# Fitting a minibinder to the helices of an mCpol domain-containing protein

A binder for this site has to cover aromatic rings while accommodating the charges beside them. The target, an mCpol domain-containing protein from Actinomadura, presents a mostly helical surface where tryptophan, tyrosine and phenylalanine lie among glutamates and small polar residues.

Target sequence: MMYAHFDGDDIGPKLELMLLDDDDDSARSYSHSISQALAWVREYMTNKGATVVVAGGDDLVARWPSNFVTIDDIEYMRSGFFETCGRTLSVGVGSRASEAASNLRRAKLQGKNQIVSAVVSFNQG

Starting binder, 90 residues: SVLDRAYEVIKEEVKKYPDLEAEKDTNFPIPGVLVIKLRSKKTGKENYALLGLKQTREEYSDLIKNDDDLVAFMAERFKEYAERFLRRNQ

Here is the predicted structure of the unmutated complex.
């Protein structure tokens, strides 16, 4: 069983700036695009046979049996998220939810916009 | 459109890869994005190439002067996807 924790990078700060600038139209469009990007990632994961464990406003936790979702699938979802909303997506992957969360934290601390996984067979493709 | 033009170029590029099938995929549409489903004729394994205008503009920002440049860079990115896909799945 594999787990991934997906988290949008710098989602809140960008929205906050739009609101500080009184740009309601941009804030609405941006907020909608984040929701669309996460919905698209959820739909892709479900189609691959994954189970969505948690769906937040800017993050997602999913699980799947080994080999249902590959590192190429994760890169595909990161690209689609960026194309949909203009923000990058960091991902932590592990054999448990706690390991995926820890790897996501590492991805965030290492500069964001990356996948971190300790599972050798997943990283090799 | 730029996406339609890019797809026409990609169809010609696919001919250079005898073990590769590639076709436009519309199951998970994203505005400004061309999605190509890749399939290995040897293994039957499949994956996706996601070719987006936003990412292309960001990666090649100072080199893009017109739509022809966008089409060319999207086709180059497809080649990277195709070569990586065949390397990993054959």

Every structure and binding effect described here is computed rather than measured. Each design is made from, and compared with, the best one so far, called the incumbent.

## V33E

The first design carries V33E and is classed as strongly reducing predicted affinity. Val33, on the binder's second strand, rests against target Glu83. A glutamate here would bring two negative charges together, which may be why no reliable bound arrangement emerges. Valine stays.

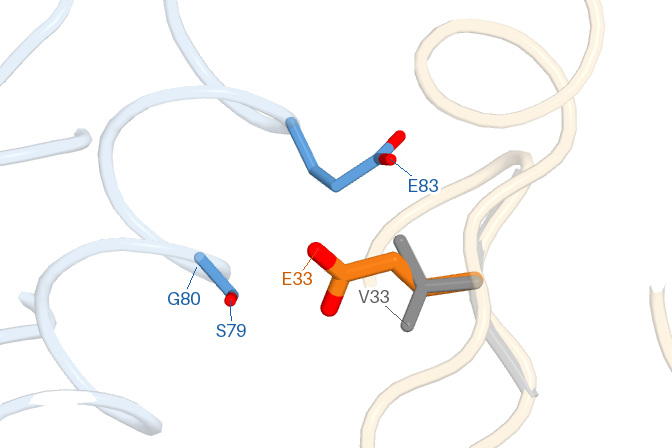
V33E laid onto the earlier design's pose, with the old side chain gray, the new one orange, and target Ser79, Gly80 and Glu83 blue. Each close-up shows one of several predicted models, with close polar atoms joined by dashes; some don't hold up in repeat predictions, and the text doesn't count them.

## V35K

Next comes V35K, and the predicted call is reduced binding. Binder Val35, on the same strand, touches target Tyr76. Lysine puts a charge into this nonpolar contact, and the binder's placement becomes uncertain. The edit is dropped.

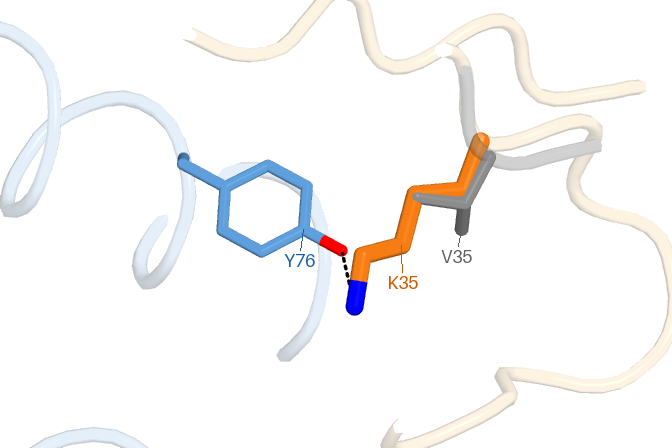
V35K beside target Tyr76.

## V35A

If the binder takes on V35A, its engagement is expected to be greatly impaired. Alanine has less reach toward target Tyr76, and no dependable pose results. Since lysine also fares poorly, valine's branched, strand-favoring shape may be what matters, and it is retained.

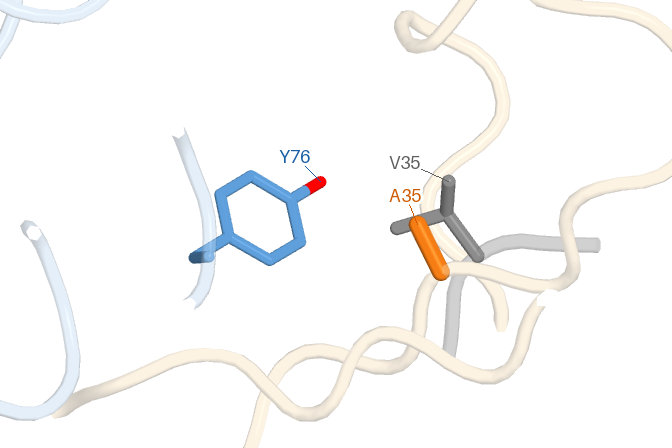
V35A beside target Tyr76.

## V33R

For V33R, the computed classification is strongly affinity-reducing. Arginine could in principle pair with target Glu83, yet the complex cannot be modelled with confidence. With both charges disfavored, binder position 33 seems to need a compact, uncharged side chain. The incumbent stands.

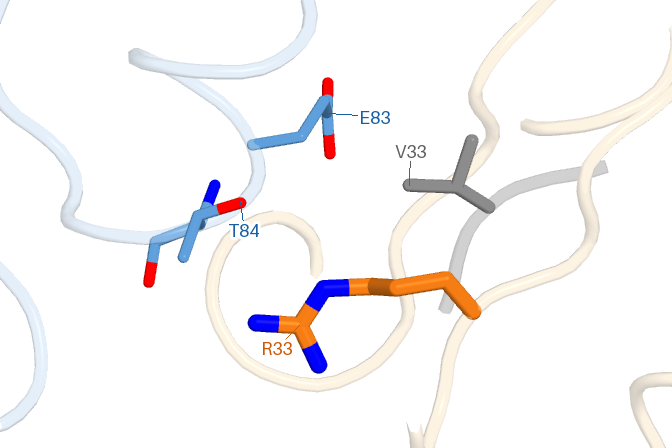
V33R near target Glu83 and Thr84.

## F28I

Turning to F28I, the prediction is much weaker binding. Phe28 reaches from a binder loop to target Trp40, Glu43, Tyr44 and Asn47. Isoleucine probably cannot span that patch as a flat ring does, and the binder finds no clear position. Phenylalanine remains.

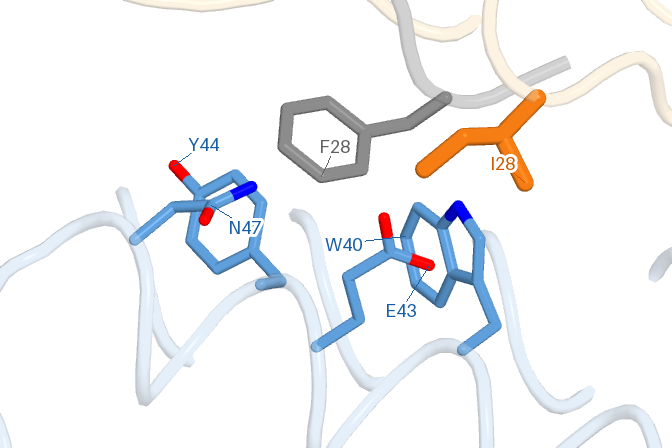
F28I with target Trp40, Glu43, Tyr44 and Asn47.

## L50V

With L50V, modelled engagement is severely impaired. Leu50, on the binder's third strand, lies against target Tyr76 and Ser79. Valine is also nonpolar but may be too short to reach them, although there is no trustworthy pose to confirm this. Leucine is kept.

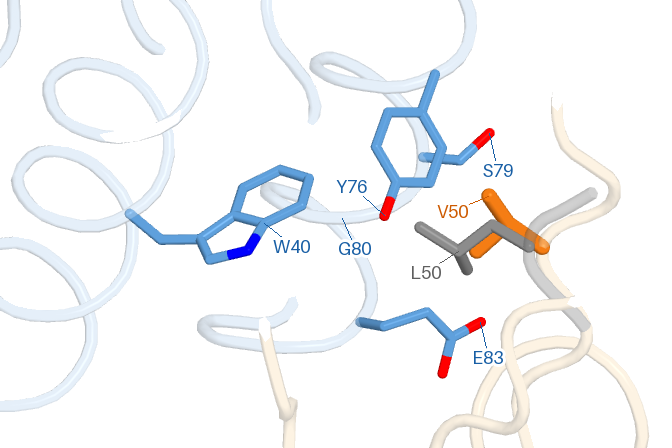
L50V with target Trp40, Tyr76, Ser79, Gly80 and Glu83.

## F28V and R88Y

The pair F28V and R88Y is classed as sharply lowering predicted affinity. It removes both the binder's ring beside target Trp40 and the salt bridge from Arg88, on the binder's third helix, to target Asp72. The docking becomes unreliable, and either loss could be responsible. Neither edit is carried forward.

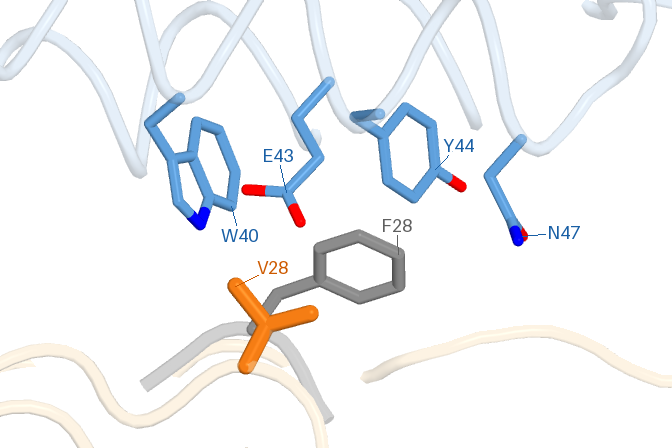
F28V laid onto the earlier design's pose, with target Trp40, Glu43, Tyr44 and Asn47.

## I30L

For I30L, the predicted call is greatly enhanced binding. In the binder's loop, Ile30 touches target Trp40; leucine keeps that contact and also reaches target Gly80. Glycine leaves a hollow on a helix surface, and moving the side chain's branch outward plausibly helps fill it. This design becomes the incumbent.

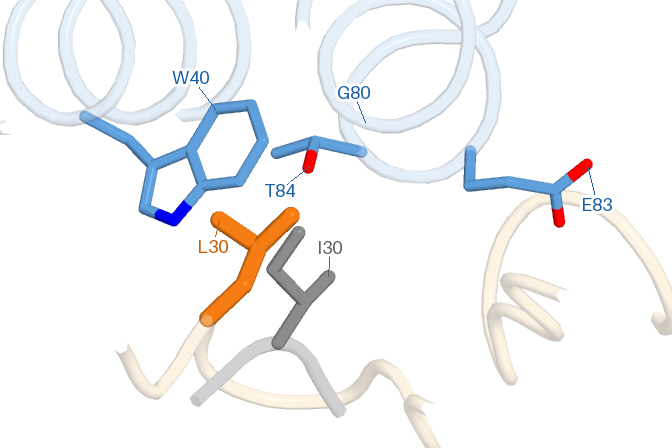
I30L with target Trp40, Gly80, Glu83 and Thr84.

## R77H

Should the binder adopt R77H, its engagement is predicted to suffer badly. Arg77, on the binder's third helix, forms a salt bridge with target Glu83. Histidine, shorter and mostly neutral, is unlikely to sustain it, and the binding geometry is left unresolved. Arginine stays.

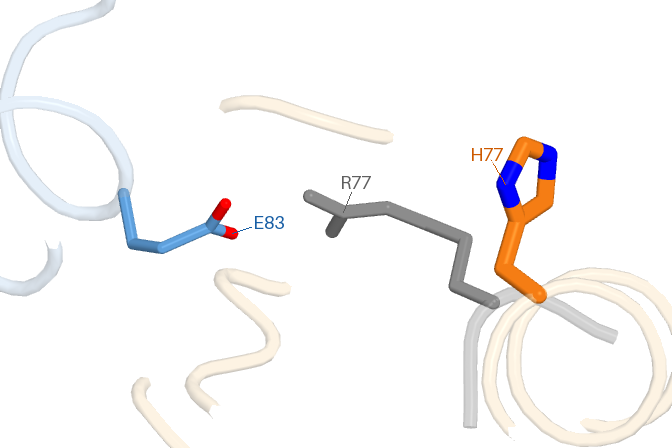
R77H laid onto the earlier design's pose, beside target Glu83.

## F28V and R77F

Combining F28V with R77F gives a computed classification of strongly affinity-reducing. In the incumbent, Phe28 covers its patch and makes a backbone hydrogen bond to target Trp40, while Arg77 pairs with target Glu83. Without that ring and that charge, no convincing complex appears, and the two effects cannot be separated. Both edits are discarded.

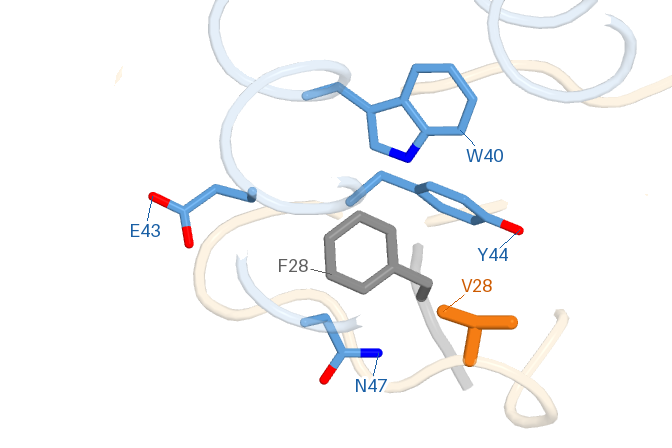
F28V with target Trp40, Glu43, Tyr44 and Asn47.

## Q55A

Next comes Q55A, and the predicted call is enhanced binding. On the binder's second helix, alanine touches target Phe82 and Glu83 just as glutamine does. Elsewhere, binder Val33 and Lys54 gain contact with target Thr84, and binder Leu50 with target Glu83. The binder also gives up Phe28's hydrogen bond and Val35's contact with target Tyr76. A smaller side chain may let the whole interface settle differently. This design is the new incumbent.

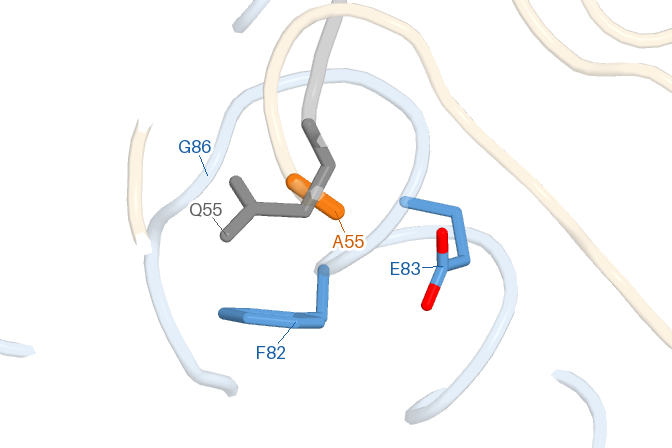
Q55A with target Phe82, Glu83 and Gly86.

## E58L

If the binder takes on E58L, its engagement is expected to be roughly preserved. Glu58, on the binder's second helix, forms salt bridges with target Lys14 and Arg87. Leucine instead leans on target Phe82 and Gly86, while binder Leu50 parts from target Glu83. The new packing may offset the lost charge pairs. The incumbent holds.

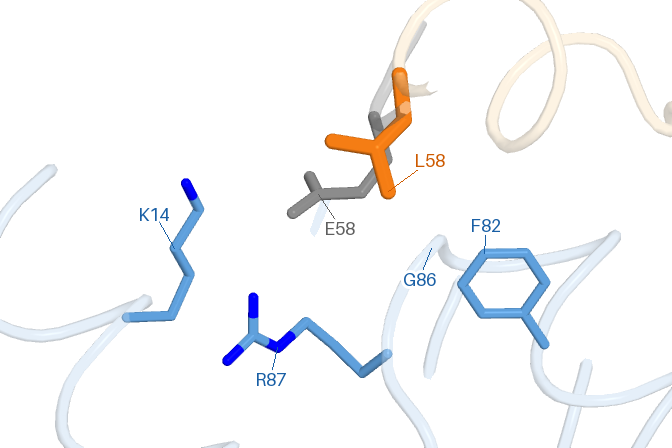
E58L with target Lys14, Phe82, Gly86 and Arg87.

## L30M and A55L

The design with L30M and A55L is classed as greatly reducing predicted affinity. Methionine keeps target Trp40 and Gly80 and trades Thr84 for Tyr76, while leucine still meets target Phe82 and Glu83. However, binder Lys54 loses its hydrogen bond to target Ser29 and its contact with Thr84, and binder Glu58 loses its bridge to target Arg87. Extra bulk may displace the binder's second helix, but neither edit is isolated. Both are dropped.

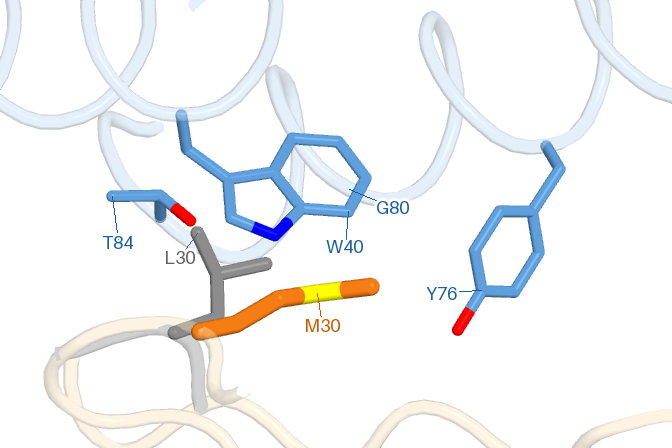
L30M with target Trp40, Tyr76, Gly80 and Thr84.

## A55P

Turning to A55P, the prediction is little change in binding. Proline maintains alanine's contacts with target Phe82 and Glu83. Binder Phe28 regains its hydrogen bond to target Trp40, while binder Lys54 lets go of target Ser29, Ser33 and Thr84. These shifts may cancel, and alanine stays.

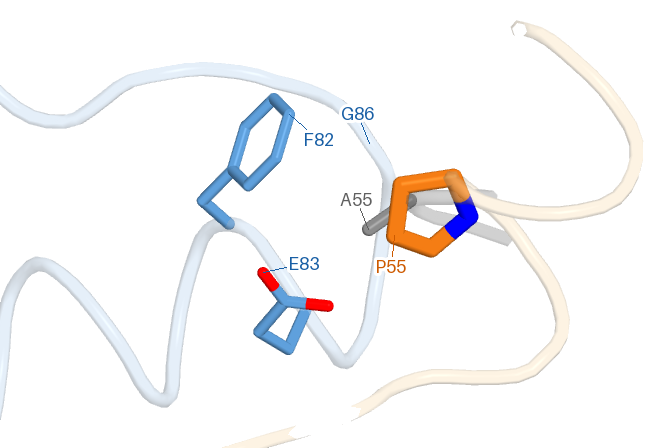
A55P with target Phe82, Glu83 and Gly86.

## L50Y

With L50Y, modelled engagement is heavily impaired. Binder Leu50 fits against target Tyr76, Ser79 and Glu83, whereas tyrosine yields no credible placement. Its large ring may crowd a space that valine underfills. Leucine remains.

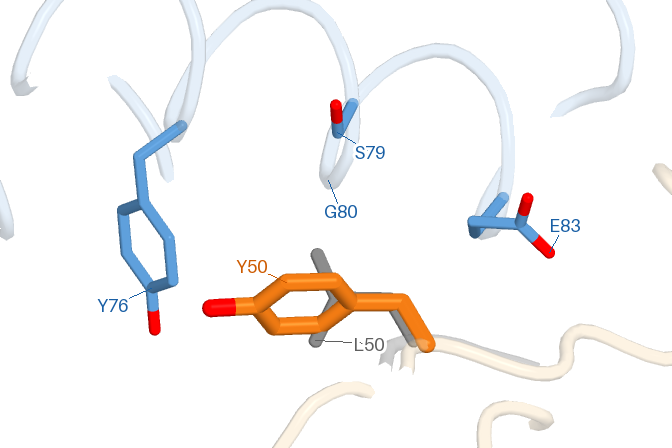
L50Y with target Tyr76, Ser79, Gly80 and Glu83.

## L30P and E58Q

For L30P with E58Q, the computed classification is affinity-enhancing. Binder Pro30 keeps target Trp40 and Gly80 but releases Thr84, and its neighbor Pro31 now touches both Trp40 and Thr84. Binder Gln58 replaces the salt bridges with packing against target Gly86 and a hydrogen bond to its backbone. Binder Phe28 recovers its hydrogen bond, while Leu50 loses target Glu83. A stiffer loop, the new polar contact or both could explain the gain. The pair is kept.

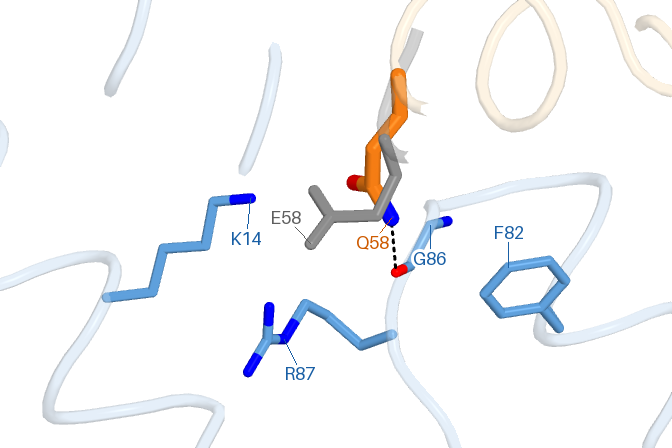
E58Q with target Lys14, Phe82, Gly86 and Arg87.

## The resulting binder

The best design differs from the start by I30P, Q55A and E58Q. Its interface is modelled with confidence, and it is predicted to bind far better than the starting binder.

Final sequence: SVLDRAYEVIKEEVKKYPDLEAEKDTNFPPPGVLVIKLRSKKTGKENYALLGLKATRQEYSDLIKNDDDLVAFMAERFKEYAERFLRRNQ

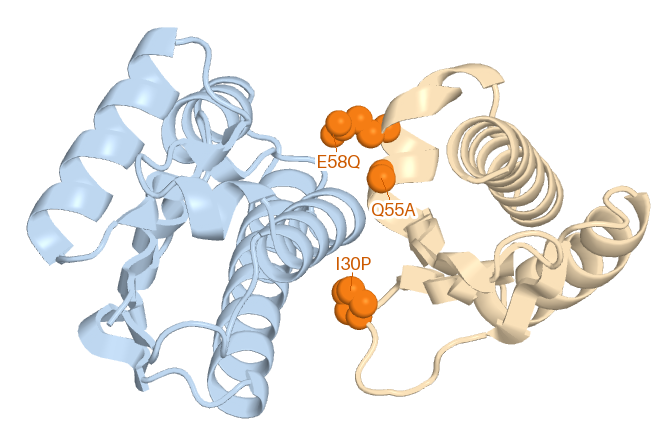
The final complex, with the target pale blue, the binder pale orange, and the side chains changed by I30P, Q55A and E58Q as orange spheres.

## What this target wants

Around target Trp40, the predictions favor a binder loop with an aromatic ring at position 28 and a nonpolar residue at 30 that also reaches target Gly80. Leucine helps there on its own, while proline is supported only in company with Gln58.

On the binder's strands, they favor closely fitted aliphatic side chains: valine at 33 and 35, and leucine at 50. Val35 no longer touches the target in the final model, so its role may be structural. Target Glu83 appears best served by a long, positive side chain at binder position 77.

On the binder's second helix, the models prefer a compact residue at 55, either alanine or proline. Position 58 is more tolerant and does not seem to need a charge.

The changes they disfavor in the binder are replacing the ring at 28 with a branched aliphatic, placing charge at 33 or 35, trimming Val35, shrinking or enlarging Leu50, and giving up Arg77. Methionine at 30 together with leucine at 55 is also a combination to avoid.